How does a small protein hold on to a surface where greasy side chains lie beside charges and exposed backbone? Covering nonpolar groups is favorable, but polar groups stripped of water need new partners. That is the problem posed by this site on deoxyuridine 5'-triphosphate nucleotidohydrolase from Halorubrum.

The target sequence is: MFDSGARVAAALEGGDADLDDEQRQPNGVDLTVGAVFEQTEPGAVRRDGKRVGEREEIEPEDGAYRLDAGTYVVRYGEPVRIPDERIGFVLPRSTLLRNSCTLDTAVWDAGYEGVGEGRLDVGHPIEIEPGARIAQLVLARADHDGTYDGTYQGERL

The starting design, a 68-residue minibinder that the prediction cannot place reliably on the target, is: NNYRELSPEQMAAMREMLRIYGRLQLDDGDMQDVLEEFLELFLEYLQDGISASEFIRAVEEVAAARAQ

All structures and outcomes here come from computation, and none from experiment. Each mutant is made from, and compared with, the best binder so far, called the incumbent.

What happens with L24F and L26F in a loop and F42H in helix 2?

The mutant comes out behind in the prediction. Neither it nor the starting design has a dependable position on the target, so contacts cannot explain why.

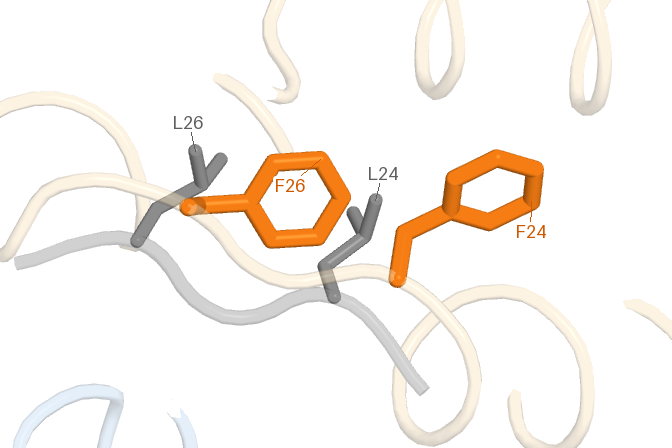
L24F and L26F, with the old binder laid onto the new pose, old side chains gray and new ones orange; target residues, blue in other close-ups, are too distant to be drawn. Dashes in these pictures mark polar contacts in a single prediction; the description keeps to bonds found in a majority of the models.

How do Q25K in the loop and L39N in helix 2 fare?

They bring a predicted loss. Asparagine makes a nonpolar helix position polar, but without a settled pose the cause remains unclear.

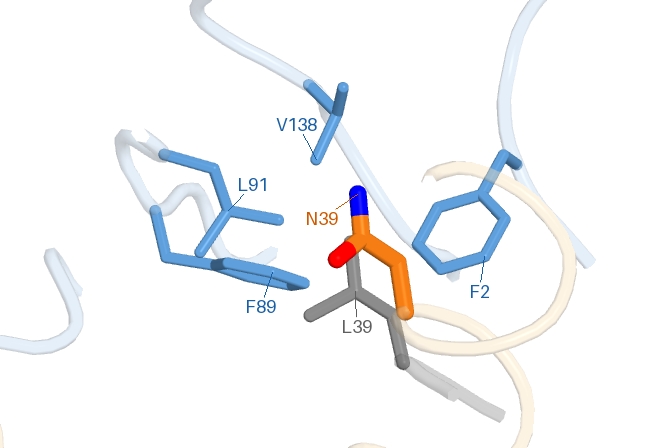
L39N beside target Phe2, Phe89, Leu91 and Val138.

What about Y3G and E5R, near the binder's N-terminus?

Predicted binding is about the same. Removing a ring and reversing a charge leave the placement uncertain, and the starting design remains the incumbent.

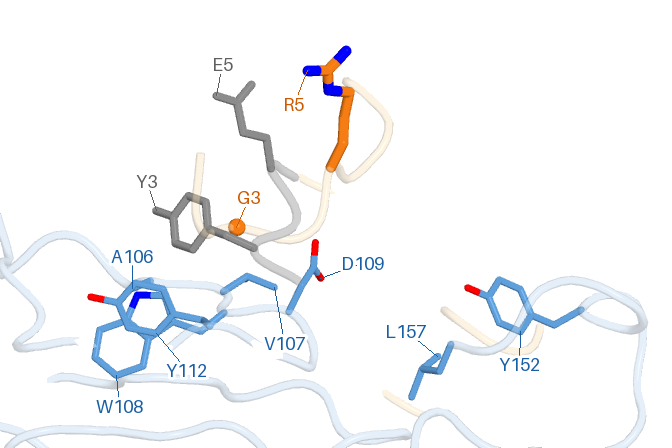
Y3G and E5R with target Ala106 through Asp109 and Tyr112.

What do E36L and L46M do in helix 2?

This pair comes out ahead in the prediction and is kept. The binder now has a defined pose, with its Leu36 against target Phe2 and Asn27 and its Met46 against target Phe89. Replacing a carboxylate with leucine plausibly makes an aromatic surface easier to cover, though either change could be responsible.

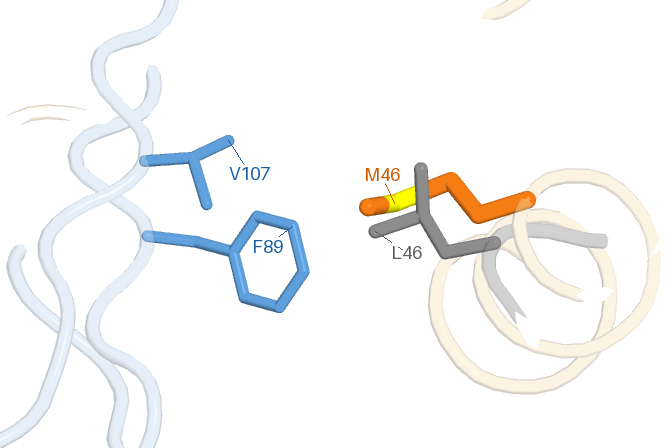
L46M near target Phe89 and Val107.

How does the same helix respond to E40A and L43M?

Predicted binding is stronger, and both changes carry forward. Binder Ala40 keeps glutamate's contact with target Phe2, while position 43 goes from touching target Phe2 and Phe89 to touching Phe89 and Ala140. The benefit may come from removing a charge beside a ring, from methionine's flexible fit, or both.

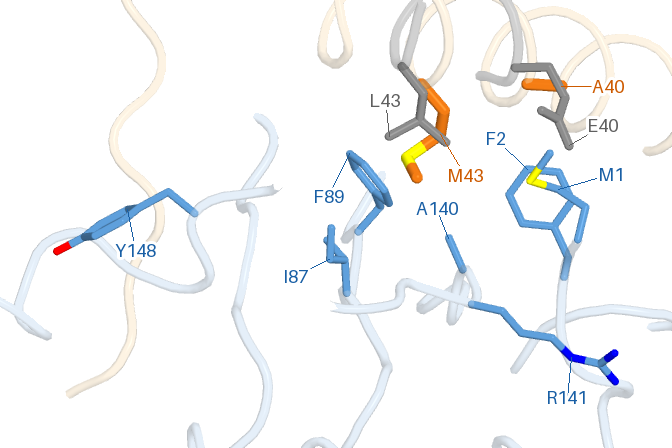
E40A and L43M with target Phe2, Ile87, Phe89 and Ala140.

What follows from Y21D in helix 1 and L26I in the loop?

The result is a predicted loss. Binder Tyr21 rests on target Ser94, whereas the shorter aspartate finds no lasting partner. A backbone hydrogen bond to target Arg98 passes from binder Leu24 to Ile26. Binder Met14 gains target Phe89, but helix 2 gives up packing on target Val138 and Phe2, which may outweigh that.

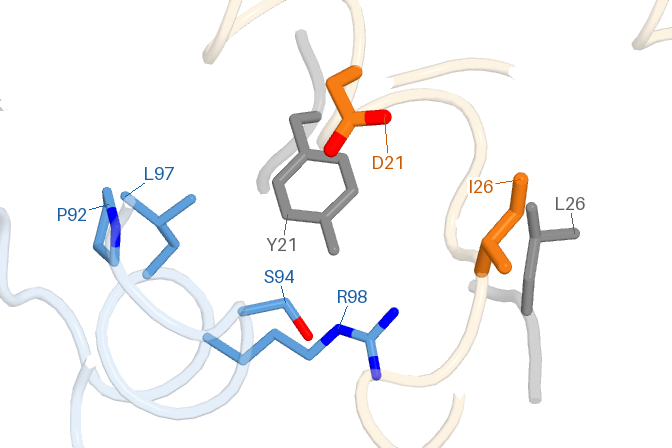
Y21D and L26I with target Pro92, Ser94, Leu97 and Arg98.

What is the effect of L6D, M14S and L24W?

Predicted binding is far weaker, and the pose becomes uncertain again. In the incumbent, Leu6 covers target Val107, Met14 lies on target Leu91 and Thr105, and the Leu24 backbone bonds to target Arg98. Polar replacements probably undo the packing, though the bulky tryptophan may share the blame.

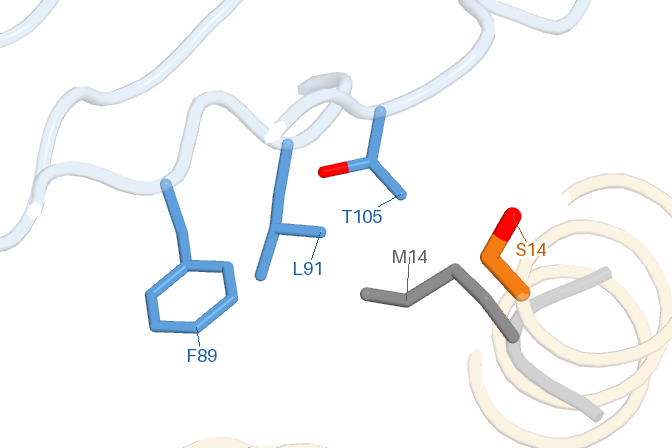
M14S with target Phe89, Leu91 and Thr105.

Where do N2K and M43I leave the binder?

They put it ahead in the prediction, making a new incumbent. Like asparagine, binder Lys2 pairs its backbone with that of target Asp109 and touches target Gly111 and Tyr112, although a hydrogen bond to target Ala110 disappears. Binder Ile43 keeps target Phe89 and trades Ala140 for Phe2 and Tyr148, while binder Phe42 leaves Phe89. Better packing against aromatic rings or a positive charge near Asp109 could explain the gain.

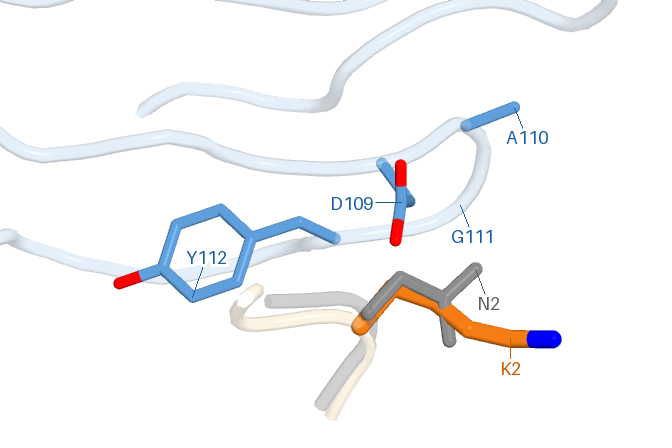
N2K alongside target Asp109, Ala110, Gly111 and Tyr112.

How do Q32N and L41E in helix 2 compare?

The mutant falls behind in the prediction. Binder Asn32 still hydrogen-bonds to target Gln136 and adds Asn27, but lacks glutamine's packing on target Pro26. Binder Glu41 loses leucine's contact with target Arg156, and neighboring residues lose contacts with target Val138 and Phe2. The added bond apparently does not repay the lost packing.

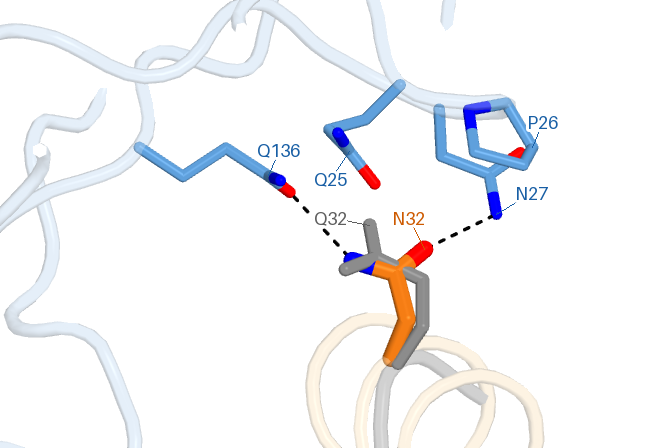
Q32N with target Gln25, Pro26, Asn27 and Gln136.

What comes of M11R and A40I, one in each helix?

A predicted loss follows. Binder position 11 only grazes the target either way, and Ile40 touches target Phe2 as alanine does. Elsewhere, binder Leu18 leaves target Leu97 and binder Gln32 leaves target Pro26, while binder Phe42 regains target Phe89. Added bulk may shift the helices, but the contacts give no clear cause.

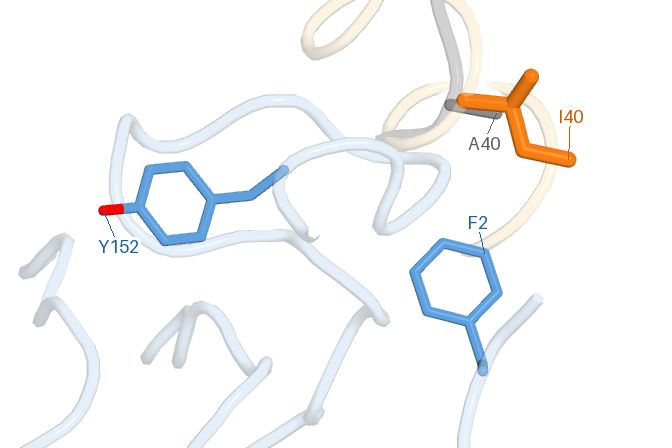
A40I near target Phe2 and Tyr152.

What if the changes are L26F and L39A?

This mutant comes out far behind in the prediction. Binder position 26 hardly meets target Arg98 in either form. Binder Leu39, however, spans target Phe2, Phe89, Leu91 and Val138, and alanine reaches only the phenylalanines. Helix 2 gains other contacts, but binder Arg4, Leu6 and Met14 lose some. A hollow in the hydrophobic center is the likely cause, although L39A is not tested alone.

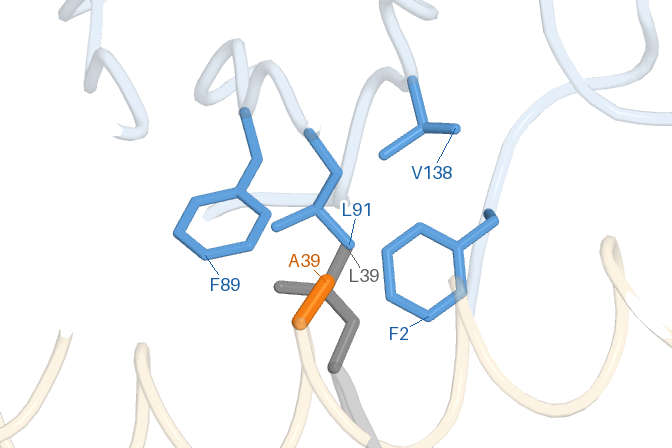
L39A among target Phe2, Phe89, Leu91 and Val138.

How does the binder take R4K with L36K?

The predicted loss is large. Binder Arg4 pairs backbones with target Val107 and forms a salt bridge with target Asp109; Lys4 does neither, and binder Lys2 also loses its backbone bond. Binder Lys36 hydrogen-bonds to target Asn27 but gives up leucine's contact with target Val138. Both a loosened N-terminus and a charge beside target Phe2 could be costly.

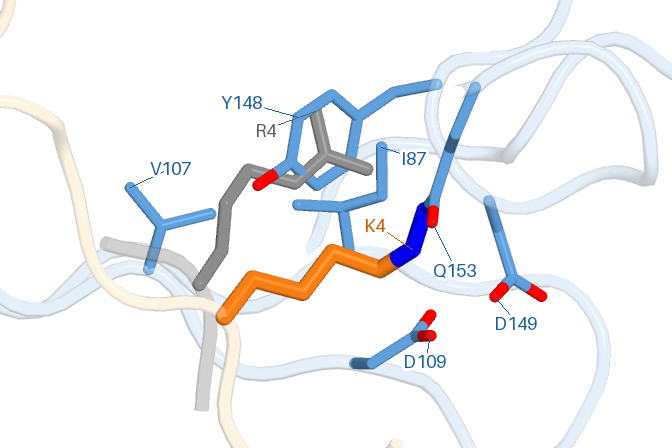
R4K with target Ile87, Val107, Asp109 and Tyr148.

And R4K with Y45A?

Predicted binding is again far weaker. Binder Lys4 keeps the backbone bond to target Val107 this time, but still lacks the salt bridge. The pose shifts: binder Ala45 meets target Leu157, where tyrosine has no steady contact, and binder Lys2 loses its packing. The shared change suggests that arginine's broad guanidinium group matters, though neither mutant isolates it.

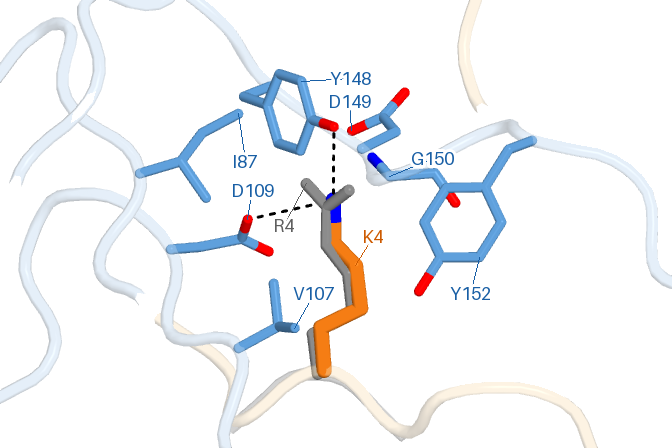
R4K with target Val107, Asp109, Tyr148 and Tyr152.

What do Y3V near the N-terminus and L18Q in helix 1 bring?

They bring a predicted gain and join the incumbent. Binder Gln18 preserves leucine's packing on target Pro92 and Leu97 and adds hydrogen bonds to target Thr105 and the Leu103 backbone. Binder Val3 stays on target Trp108 and exchanges Ala106 for Tyr112. Glutamine seems suited to this partly polar patch, but valine may contribute too.

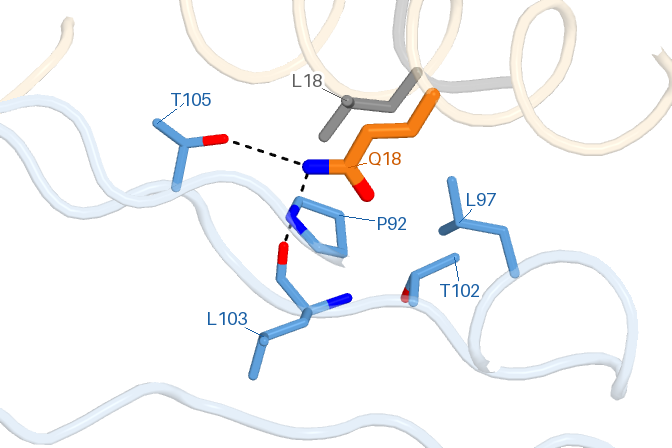
L18Q with target Pro92, Leu97, Leu103 and Thr105.

How do Y21R, M31E and S51T turn out?

The mutant comes out ahead in the prediction, and all three are retained. Binder Arg21 trades tyrosine's contact with target Ser94 for packing on Leu97 and a hydrogen bond to the Pro92 backbone. Where methionine only brushes target Ser94 and Arg98, binder Glu31 hydrogen-bonds to the first and forms a salt bridge with the second. Binder Thr51 has no steady contact, so these polar pairings are the likelier explanation, despite binder Met14 leaving target Leu91.

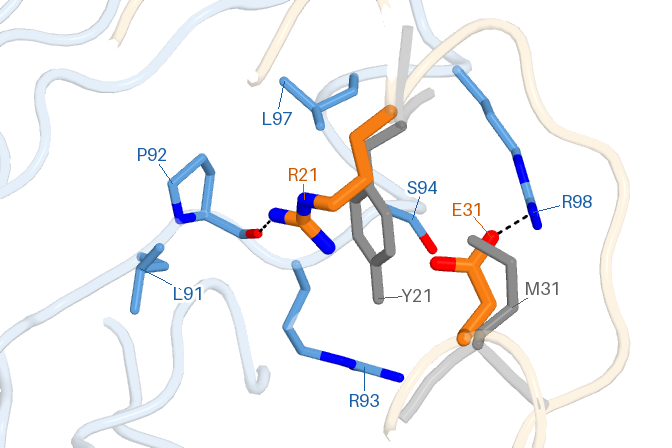
Y21R and M31E with target Pro92, Ser94, Leu97 and Arg98.

What happens when helix 2 carries L35I and A40D?

Predicted binding is weaker. Binder positions 35 and 40 still touch target Leu91 and Phe2, respectively. Nearby contacts rearrange, with some gained, but binder Gln32 loses its bond to target Gln136 and binder Leu36 leaves target Val138. A carboxylate beside Phe2 may be unfavorable, and both new residues generally support helices less well than those they replace.

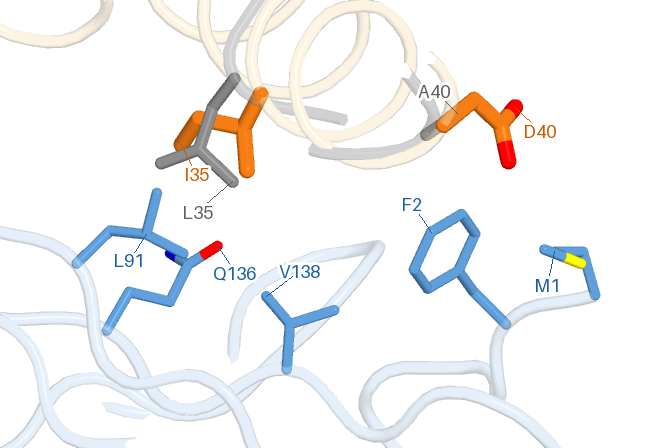
L35I and A40D with target Phe2, Leu91, Gln136 and Val138.

What is the result of K2R with R21V?

It is a predicted loss. Binder Arg2 keeps the backbone pairing with target Asp109 and adds a bond to the Ala110 backbone. Binder Val21 still touches target Leu97, but its side chain cannot hydrogen-bond to Pro92, and binder Glu31 loses its salt bridge to target Arg98. These losses may outweigh the contacts gained by binder Met14 and Gln18.

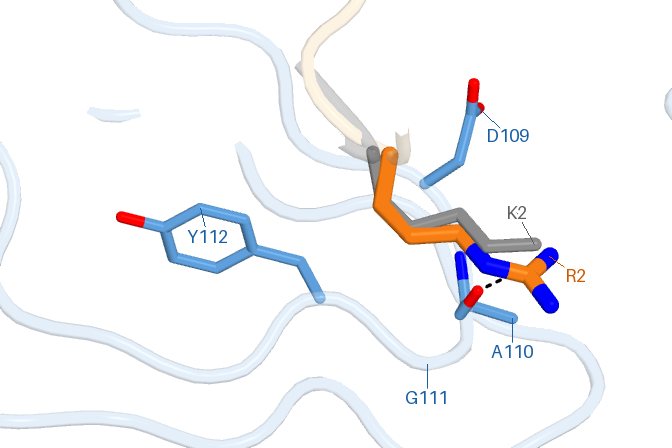
K2R beside target Asp109, Ala110, Gly111 and Tyr112.

How do M17W in helix 1 and Q32K in helix 2 perform?

They come out behind in the prediction. Binder Trp17 packs against target Leu91, which methionine scarcely reaches. Binder Lys32 stays on target Pro26 but hydrogen-bonds to target Gln25 instead of Gln136. The lost bond, the new charge or the tryptophan's bulk could each be responsible.

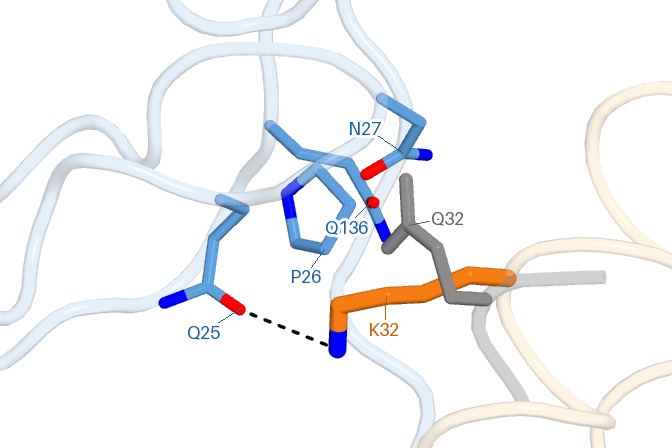
Q32K with target Gln25, Pro26, Asn27 and Gln136.

Which design is best overall?

It is the incumbent carrying N2K, Y3V, L18Q, Y21R, M31E, E36L, E40A, L43I (by way of methionine), L46M and S51T. Its predicted binding is far stronger than the starting design's, and its interface is modelled with confidence.

Its sequence is: NKVRELSPEQMAAMREMQRIRGRLQLDDGDEQDVLLEFLALFIEYMQDGITASEFIRAVEEVAAARAQ

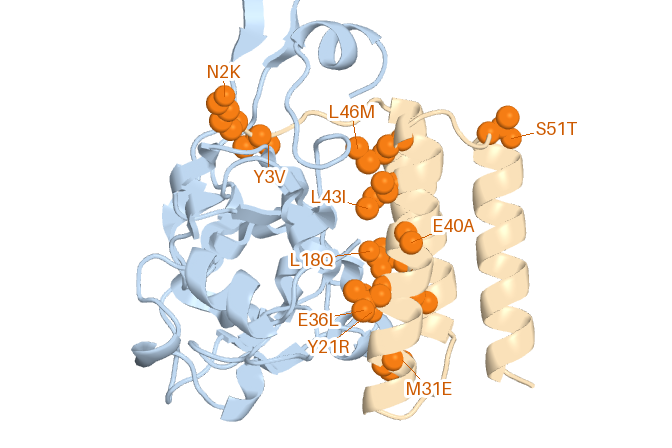
The final complex, with the target pale blue, the binder pale orange and side chains that differ from the start as orange spheres.

What does this target want from a binder?

The predictions favor a nonpolar face on helix 2, where binder Leu35, Leu36, Leu39, Ile43, Met46 and a small Ala40 cover target Phe2, Phe89, Leu91 and Val138. They also favor an N-terminal segment whose backbone pairs with target Val107 and Asp109, with binder Arg4 supplying a salt bridge and binder Val3 and Leu6 adding packing.

Around these, the favored side chains are polar ones that reach specific partners: binder Gln18 to target Thr105, Arg21 to the target's Pro92 backbone, Glu31 to target Ser94 and Arg98, and Gln32 to target Gln136. Binder Met14 also rests on Thr105, and binder Arg15 pairs with target Asp104, although it lies near the like charge of target Arg119.

Because the changes come in groups, lessons about single positions remain inferences. The predictions most disfavor mutants that shrink binder Leu39, replace Arg4 with lysine, or make positions 6 and 14 polar. They also argue against charge at binder positions 36 and 40, and against short side chains at position 21.